Sequence edits in a minibinder against a Zhongshania cupin

The target was a cupin domain-containing protein from Zhongshania.

Target sequence: MMTKHQIATECLVLGPDQSATPVSVSPSLYQDLDLRFNDFKQHNLVALHHFDSDWQRWEIHPHGEEMVMLLEGEITVVLETPFGEQCQKLSSAGDYVVIPRNTWHTARTNTLAKVLFITPGEGTQHRAGE

Starting binder sequence: EEEELSEEEKEEIKRIIKEFFENIMKKKYGFGGAAVFNPASFAYLILAYLKKKFSGVSFELVLKFYKELLEKLRL

Predicted starting complex, target first:
């Protein structure tokens, strides 16, 4: 039986076996994801986030590529590369980028943005920004 | 707000916010990170959970309590 889900209140896990599993938000969400889905090896998380200011931290996904898609507002995705920062502004609904694996990234905005992520979660780390 | 929250309910909401924050901060590896530390992102995320438990909770209240937590921790 097919049921309706809302990405604003439930995440979706895409597994290596082509499965798609809705998961509800809870205070232990991220621990539960690791426990339930084999430390997120070869899994992706589809999740919606809202931002109205610059991220205070950088993030890295060592084992996969991340899609970042704008649904509303605007946001600039920033990569740390050997040649300096590479920026891409997303400003129309449906604009997206693919972030290469093992690449530190952050995001910047001064307005409310709704952003859809497909994230290869295995081994994800974060650090303070500058 | 839409409905009056008791002081007991407000304290429970603060405890849940702290639990969510601490669970994210404890993870050295894996999910949880830069996006969720953003105050708006955090508030919208946990509001989805809190609205299931408290009928009077709002985005503005969650954001206020989260910012108060960050201030106490000097973050």

Nothing here rests on measurement; every structure and every effect on binding was predicted.

1. The variant with Y29I and S41A ranked about level with the starting design. In the loop after binder helix 1, Tyr29 had rested on target Gln125, whereas Ile29 found no stable partner. In binder helix 3, Ala41 lacked the hydroxyl that had bonded to target His49, but kept a backbone hydrogen bond with target His50 and contact with Phe51. That hydroxyl appeared dispensable. Neither edit was kept, and the starting design remained the parent sequence.

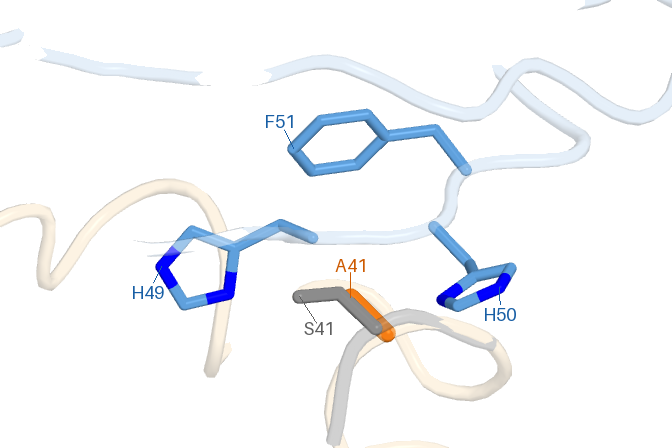
S41A beside target His49, His50 and Phe51, with the old side chain in gray, the new one in orange and target residues in blue. Here and below, any dashes link polar atoms that lie close in one sampled model; only those that persist from model to model count as bonds in the text.

2. With N23Y and Y49V, computed binding went down. Asn23 in binder helix 1 had hydrogen-bonded to the backbone of target Pro27; the bulkier tyrosine instead lay against target Tyr30 and Gln31, bonding to the latter's backbone. Val49 in binder helix 3 still met target Val25, Ser26 and Pro27, though with a smaller side chain. Either edit could have been responsible, and both were dropped.

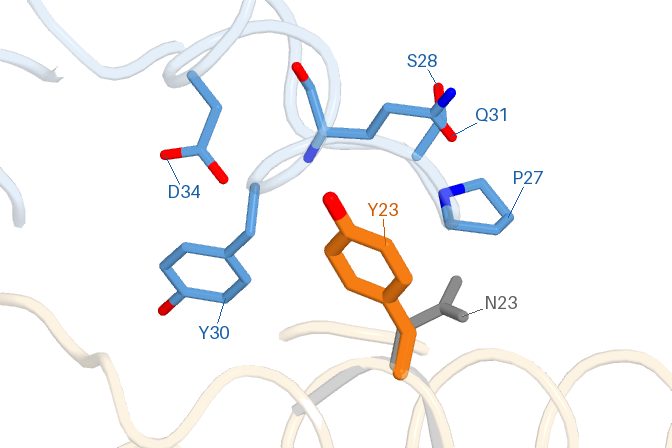
N23Y with target Pro27, Tyr30 and Gln31.

3. K27R and A34G together left computed binding about unchanged. The binder's loop residue Lys27 had formed a salt bridge with target Asp34 and leaned on Tyr30 and Gln31, while arginine only grazed Gln31. In binder helix 2, Gly34 kept its backbone bond to target Glu59 but lost alanine's packing along Trp55 to Glu59. These losses did not explain the even result. The parent sequence stayed.

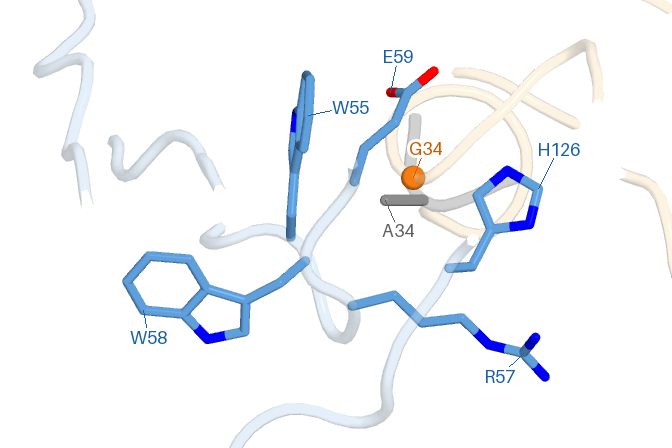
A34G near target Trp55, Arg57, Trp58 and Glu59.

4. The binder loop edits F31P and G32S were predicted to make little difference to binding. Binder Phe31 had covered a largely hydrophobic target patch of Tyr30, Leu33, Phe40, Leu45, Thr119 and Gly121, of which proline reached only Tyr30. Binder Ser32 merely brushed target Tyr30, His49 and Glu59. The phenyl ring seemed to matter less than its extensive contacts implied. Neither edit was retained.

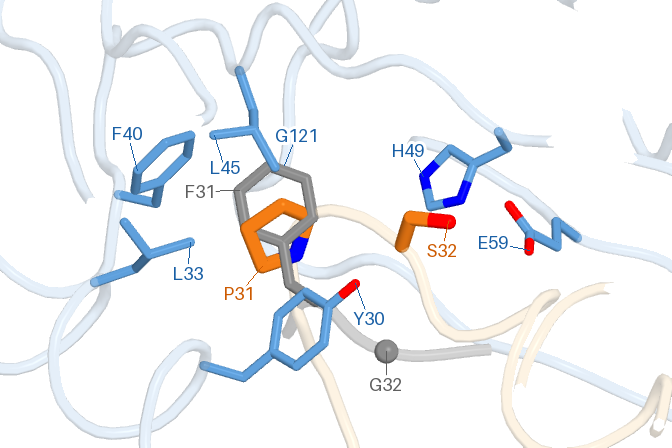
F31P and G32S among target Tyr30, Leu33, Phe40, Leu45 and His49.

5. A48P ranked better than the parent sequence. Proline sat against target Thr9 from binder helix 3, as alanine had. Nearby, binder Tyr44 gained contact with target Leu112 and binder Ser41 bonded to the backbone of target His50, while the binder loop exchanged a backbone bond to target Thr124 for one to His126. Proline usually disturbs a helix, so a local bend may have seated this one more favorably. A48P was carried forward.

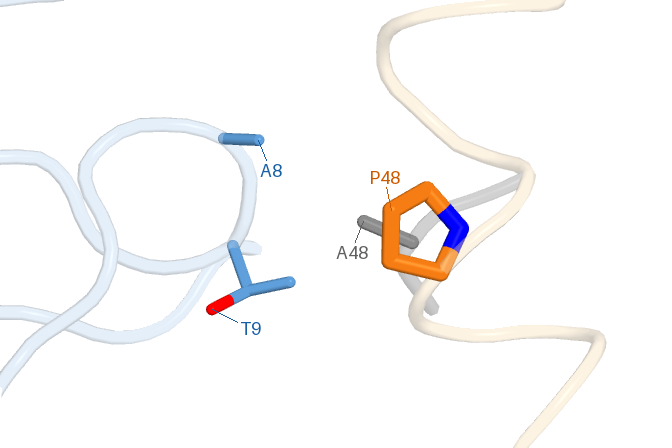
A48P next to target Ala8 and Thr9.

6. Computed binding went down sharply with E19Y and F20L, both in binder helix 1. Binder Glu19 had touched target Pro27, but tyrosine made no lasting contact. Binder Phe20 had spanned target Val25, Ser26 and Pro27, and leucine reached only Pro27. The binder shifted position, losing its Asn23 hydrogen bond to that proline's backbone and its Lys27 salt bridge to target Asp34. The two edits' effects could not be separated, and both were discarded.

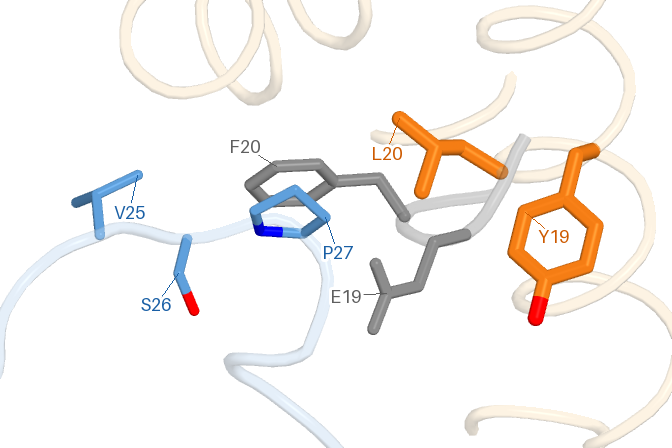
F20L and E19Y facing target Val25, Ser26 and Pro27.

7. The variant carrying Y44D and Y49W in binder helix 3 ranked far worse. Binder Tyr44 had lain against target His50 and Leu112; aspartate touched and hydrogen-bonded to His50 but no longer reached the leucine. Binder Trp49 met target Ser26 and Pro27, as tyrosine had. Replacing an aromatic ring with a charge may have been costly, though the larger indole could also have fitted poorly. The parent sequence was retained.

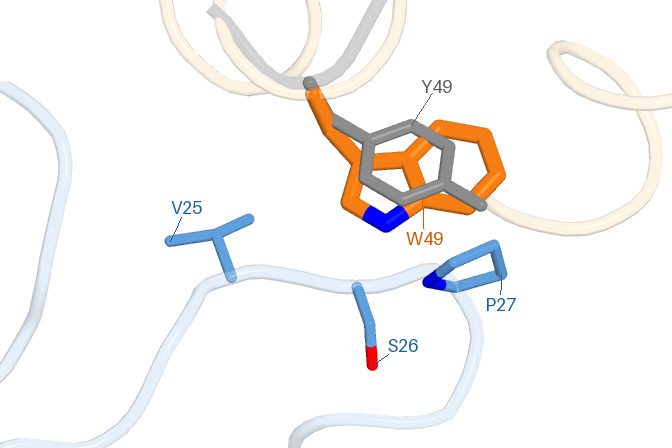
Y49W alongside target Val25, Ser26 and Pro27.

8. F20V alone was predicted to weaken binding. Valine in binder helix 1 kept contact with target Pro27 but fell short of Val25 and Ser26, and binder Glu19 came away from that proline. Aromatic rings stack well against proline, and a short, branched side chain probably could not supply the same broad face. The edit was dropped.

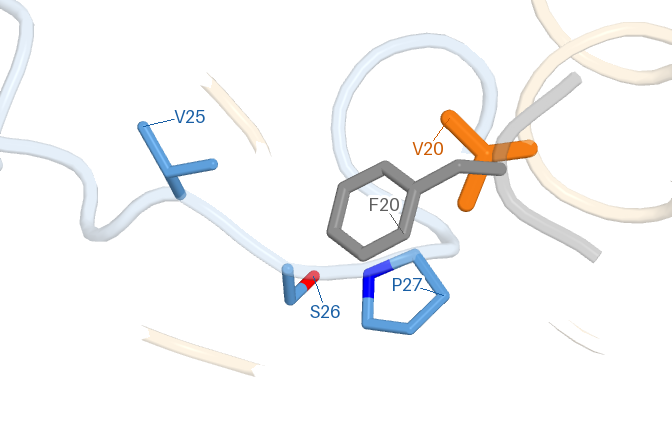
F20V opposite target Val25, Ser26 and Pro27.

9. K28P with Y29I ranked about the same as the parent sequence. In the binder loop, Pro28 rested on target His126, replacing the hydrogen bond made by the lysine's backbone. Binder Tyr29 had only skimmed target Thr124 and His126, whereas isoleucine settled against Leu33, Asp34, Phe40 and Gly121. Binder Phe31 meanwhile lost target Phe40, so the loop may simply have traded contacts. Neither edit was adopted.

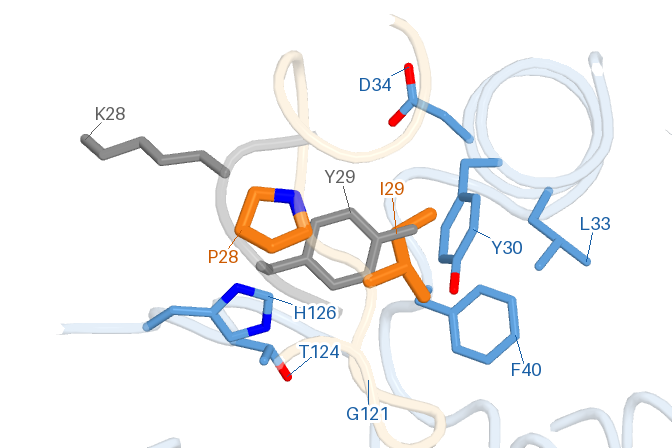
Y29I and K28P near target Leu33, Asp34, Phe40 and His126, with the old binder overlaid on the new pose.

10. F20Y and F37A were predicted to weaken binding greatly. Binder Tyr20 kept target Ser26 and Pro27 but lost Val25. In binder helix 2, Phe37 had lain along target Gln56 and Arg57, which alanine scarcely reached. The added hydroxyl at one site, the missing ring at the other, or both could have caused the decline. The variant was set aside.

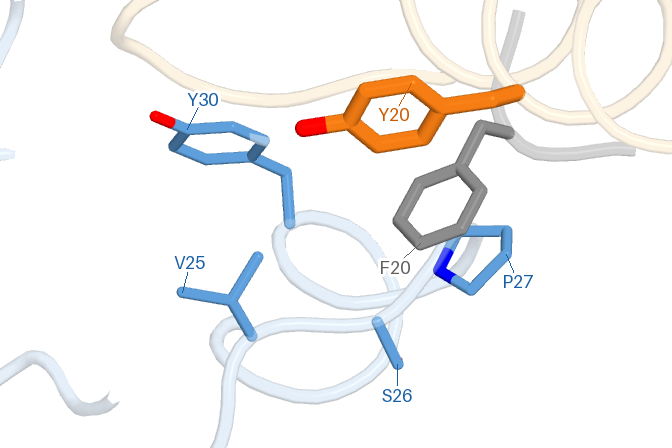
F20Y with target Val25, Ser26, Pro27 and Tyr30.

11. With F31T and F37H, computed binding held roughly steady. Binder Thr31 retained target Leu33 and Phe40 but gave up Tyr30, Leu45 and Gly121. Binder His37 kept contact with target Arg57, added Trp55 and Glu59, and made hydrogen bonds to Glu59 and the backbones of Gln56 and Arg57. A polar ring plausibly suited that surface, though a gain offsetting a loss could not be distinguished from two neutral edits. The parent sequence stood.

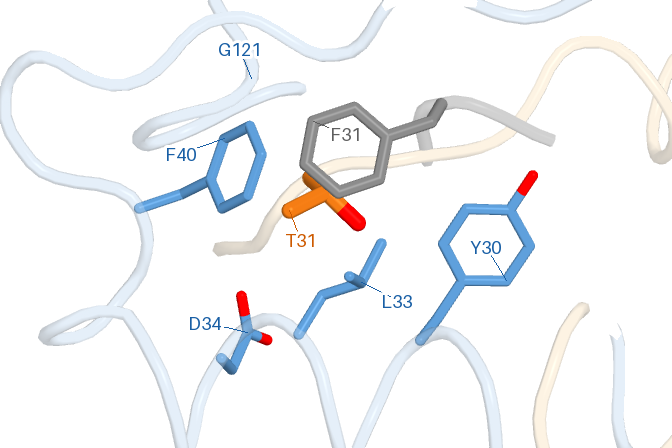
F31T near target Tyr30, Leu33 and Phe40, with the old binder superposed on the new pose.

12. Pairing K28P with S41A left the ranking essentially unchanged. Binder Pro28 again replaced a backbone hydrogen bond to target His126 with packing. Binder Ala41 stayed against target Phe51 but lost serine's bond to the His50 backbone. Both edits had appeared in level variants before, suggesting that neither hydrogen bond was essential. They were not carried forward.

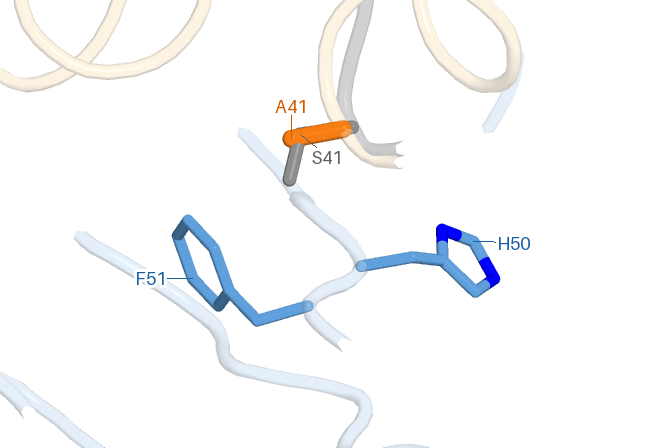
S41A beside target His50 and Phe51.

13. The F20M and L45I variant ranked worse. Flexible Met20 on the binder touched target Pro27 alone, without the ring's contacts to Val25 and Ser26. In binder helix 3, Ile45 kept leucine's contact with target Val25 and added His49. Given the F20V result, loss of the ring was the likelier cause, although L45I was not isolated. Both edits were dropped.

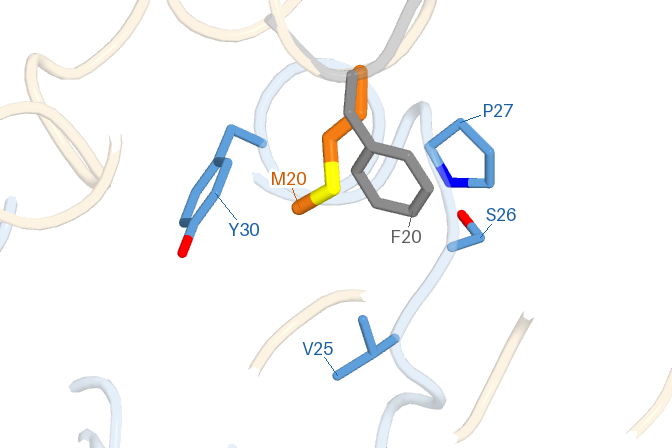
F20M near target Val25, Ser26, Pro27 and Tyr30.

14. Computed binding went down with I24M and P48T. Met24 in binder helix 1 met target Tyr30 just as isoleucine had, and binder Thr48 met target Thr9 just as proline had, so the contacts offered no explanation. The result agreed with a benefit from proline's backbone geometry, but the more flexible methionine could also have contributed. The parent sequence was kept.

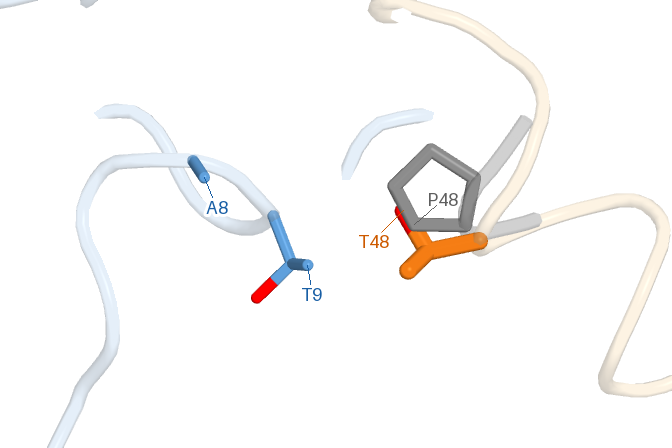
P48T beside target Ala8 and Thr9.

15. F20I on its own ranked far worse. Binder Ile20 touched only target Pro27, and the binder loop lost both its salt bridge to target Asp34 and its backbone bond to target His126. Hydrophobicity alone apparently could not replace the flat phenyl ring. It was unclear why isoleucine should be more disruptive than valine. The edit was discarded.

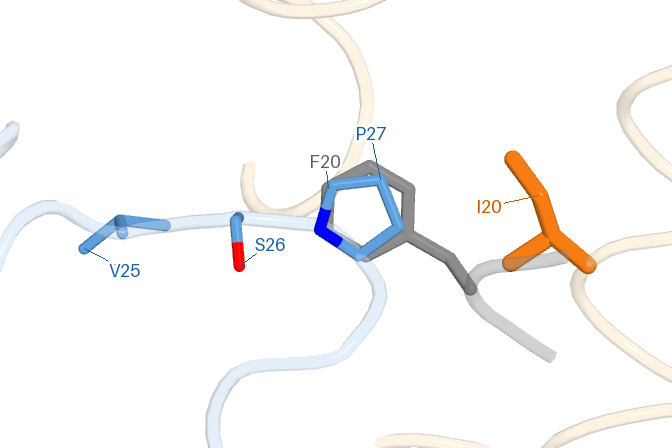
F20I facing target Val25, Ser26 and Pro27.

16. Y29I combined with A34I was predicted to strengthen binding. In binder helix 2, Ala34 had touched target Trp55 and bonded through its backbone to Glu59; isoleucine lost that bond but reached into an aromatic cluster of target His49, Phe51, Trp55 and Phe117. Binder Ile29, like the tyrosine, only grazed target His126. Binder Phe20 also exchanged target Val25 and Ser26 for Tyr30. Fuller hydrophobic packing from A34I was a plausible cause, but neither edit was tested alone. Both entered the parent sequence.

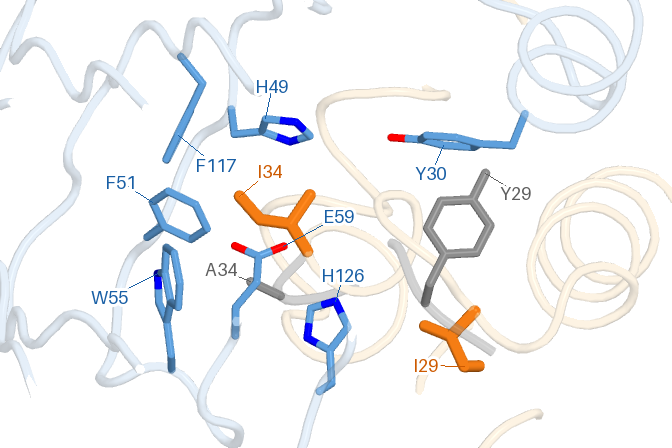
A34I and Y29I with target His49, Phe51, Trp55, Phe117 and His126.

17. With K27H and F37H, computed binding went up. Binder His27 replaced lysine's salt bridge to target Asp34 with hydrogen bonds to Asp34 and the Tyr30 backbone, lying against both residues. The backbones of binder Lys28 and Ile29 also bonded to that aspartate. Binder His37 kept target Arg57 and swapped His126 for Gln56. The new hydrogen bonds may have secured the loop, though the gain belonged to the pair. Both edits were carried forward.

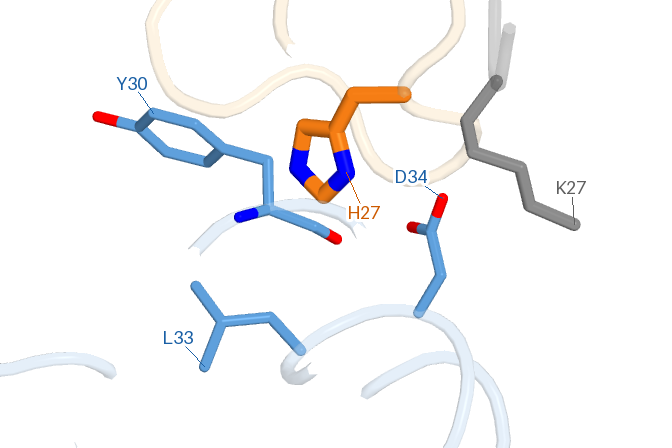
K27H beside target Tyr30, Leu33 and Asp34.

18. N23D ranked worse than the updated parent sequence. Binder Asn23 had bonded to the backbone of target Pro27, whereas aspartate, unable to donate a hydrogen bond from its charged side chain, bonded to the backbones of target Leu29, Tyr30 and Gln31. Binder His27 and Lys28 lost their bonds to target Tyr30 and Asp34, respectively. Those losses and the cost of burying a charge may have outweighed the new bonds. The edit was dropped.

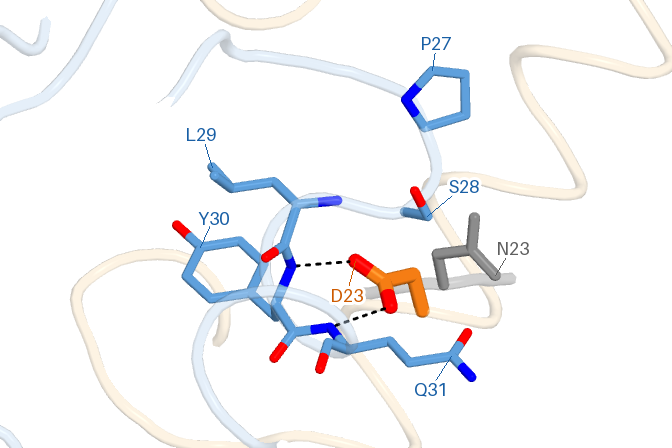
N23D along the target segment from Pro27 to Gln31.

19. I34V left computed binding about where it was. In the parent sequence, binder Ile34 now contacted target Trp55, Arg57, Glu59 and His126, and valine kept only Trp55. A branched hydrophobic side chain against that tryptophan therefore seemed sufficient. Isoleucine was retained.

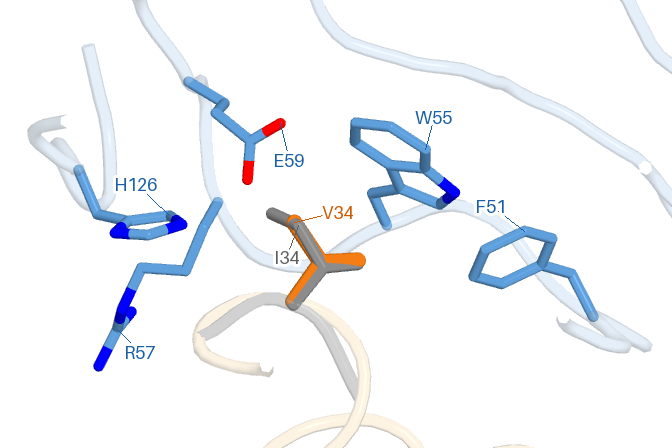
I34V near target Phe51, Trp55, Arg57, Glu59 and His126.

The best design was variant 17, which carried K27H, Y29I, A34I, F37H and A48P and ranked far better than the starting design, with a confidently predicted interface.

Final binder sequence: EEEELSEEEKEEIKRIIKEFFENIMKHKIGFGGIAVHNPASFAYLILPYLKKKFSGVSFELVLKFYKELLEKLRL

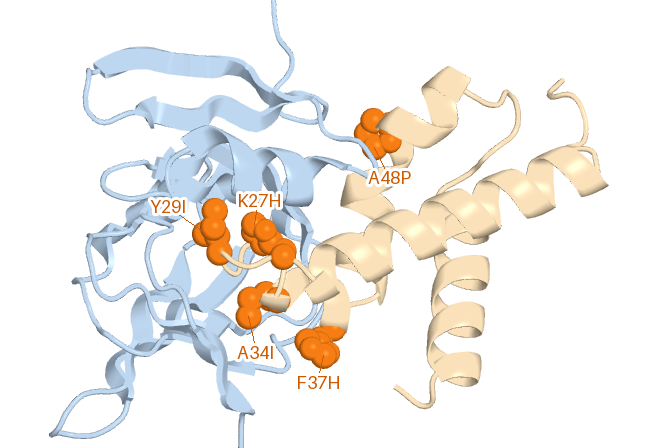
The whole final complex, with the target in pale blue, the binder in pale orange and side chains that differ from the start as orange spheres.

The predictions most clearly favored phenylalanine at binder position 20, against target Pro27 and Tyr30. Valine and isoleucine each ranked worse there, as did paired edits containing leucine, methionine or tyrosine. Nearby, binder Asn23, a neutral hydrogen-bond donor to the target backbone, was preferred over aspartate. In binder helix 3, Pro48 against target Thr9 was the only gain traced to a single edit. Binder Tyr44, on target His50 and Leu112, and binder Tyr49, on target Ser26 and Pro27, also seemed worth preserving, although the evidence against aspartate at the former and valine or tryptophan at the latter came from paired edits.

Also on paired evidence, the predictions favored a branched hydrophobic residue at binder position 34 against target Trp55, histidine at binder position 27 to hydrogen-bond with target Asp34, and a ring such as histidine, rather than alanine, at binder position 37 beside target Gln56 and Arg57. Binder positions 28, 29, 31, 32 and 41 appeared tolerant of the edits tried. The changes most clearly to avoid were removing the phenyl ring at binder position 20 and placing a negative charge at binder position 23, even when that charge brought extra hydrogen bonds.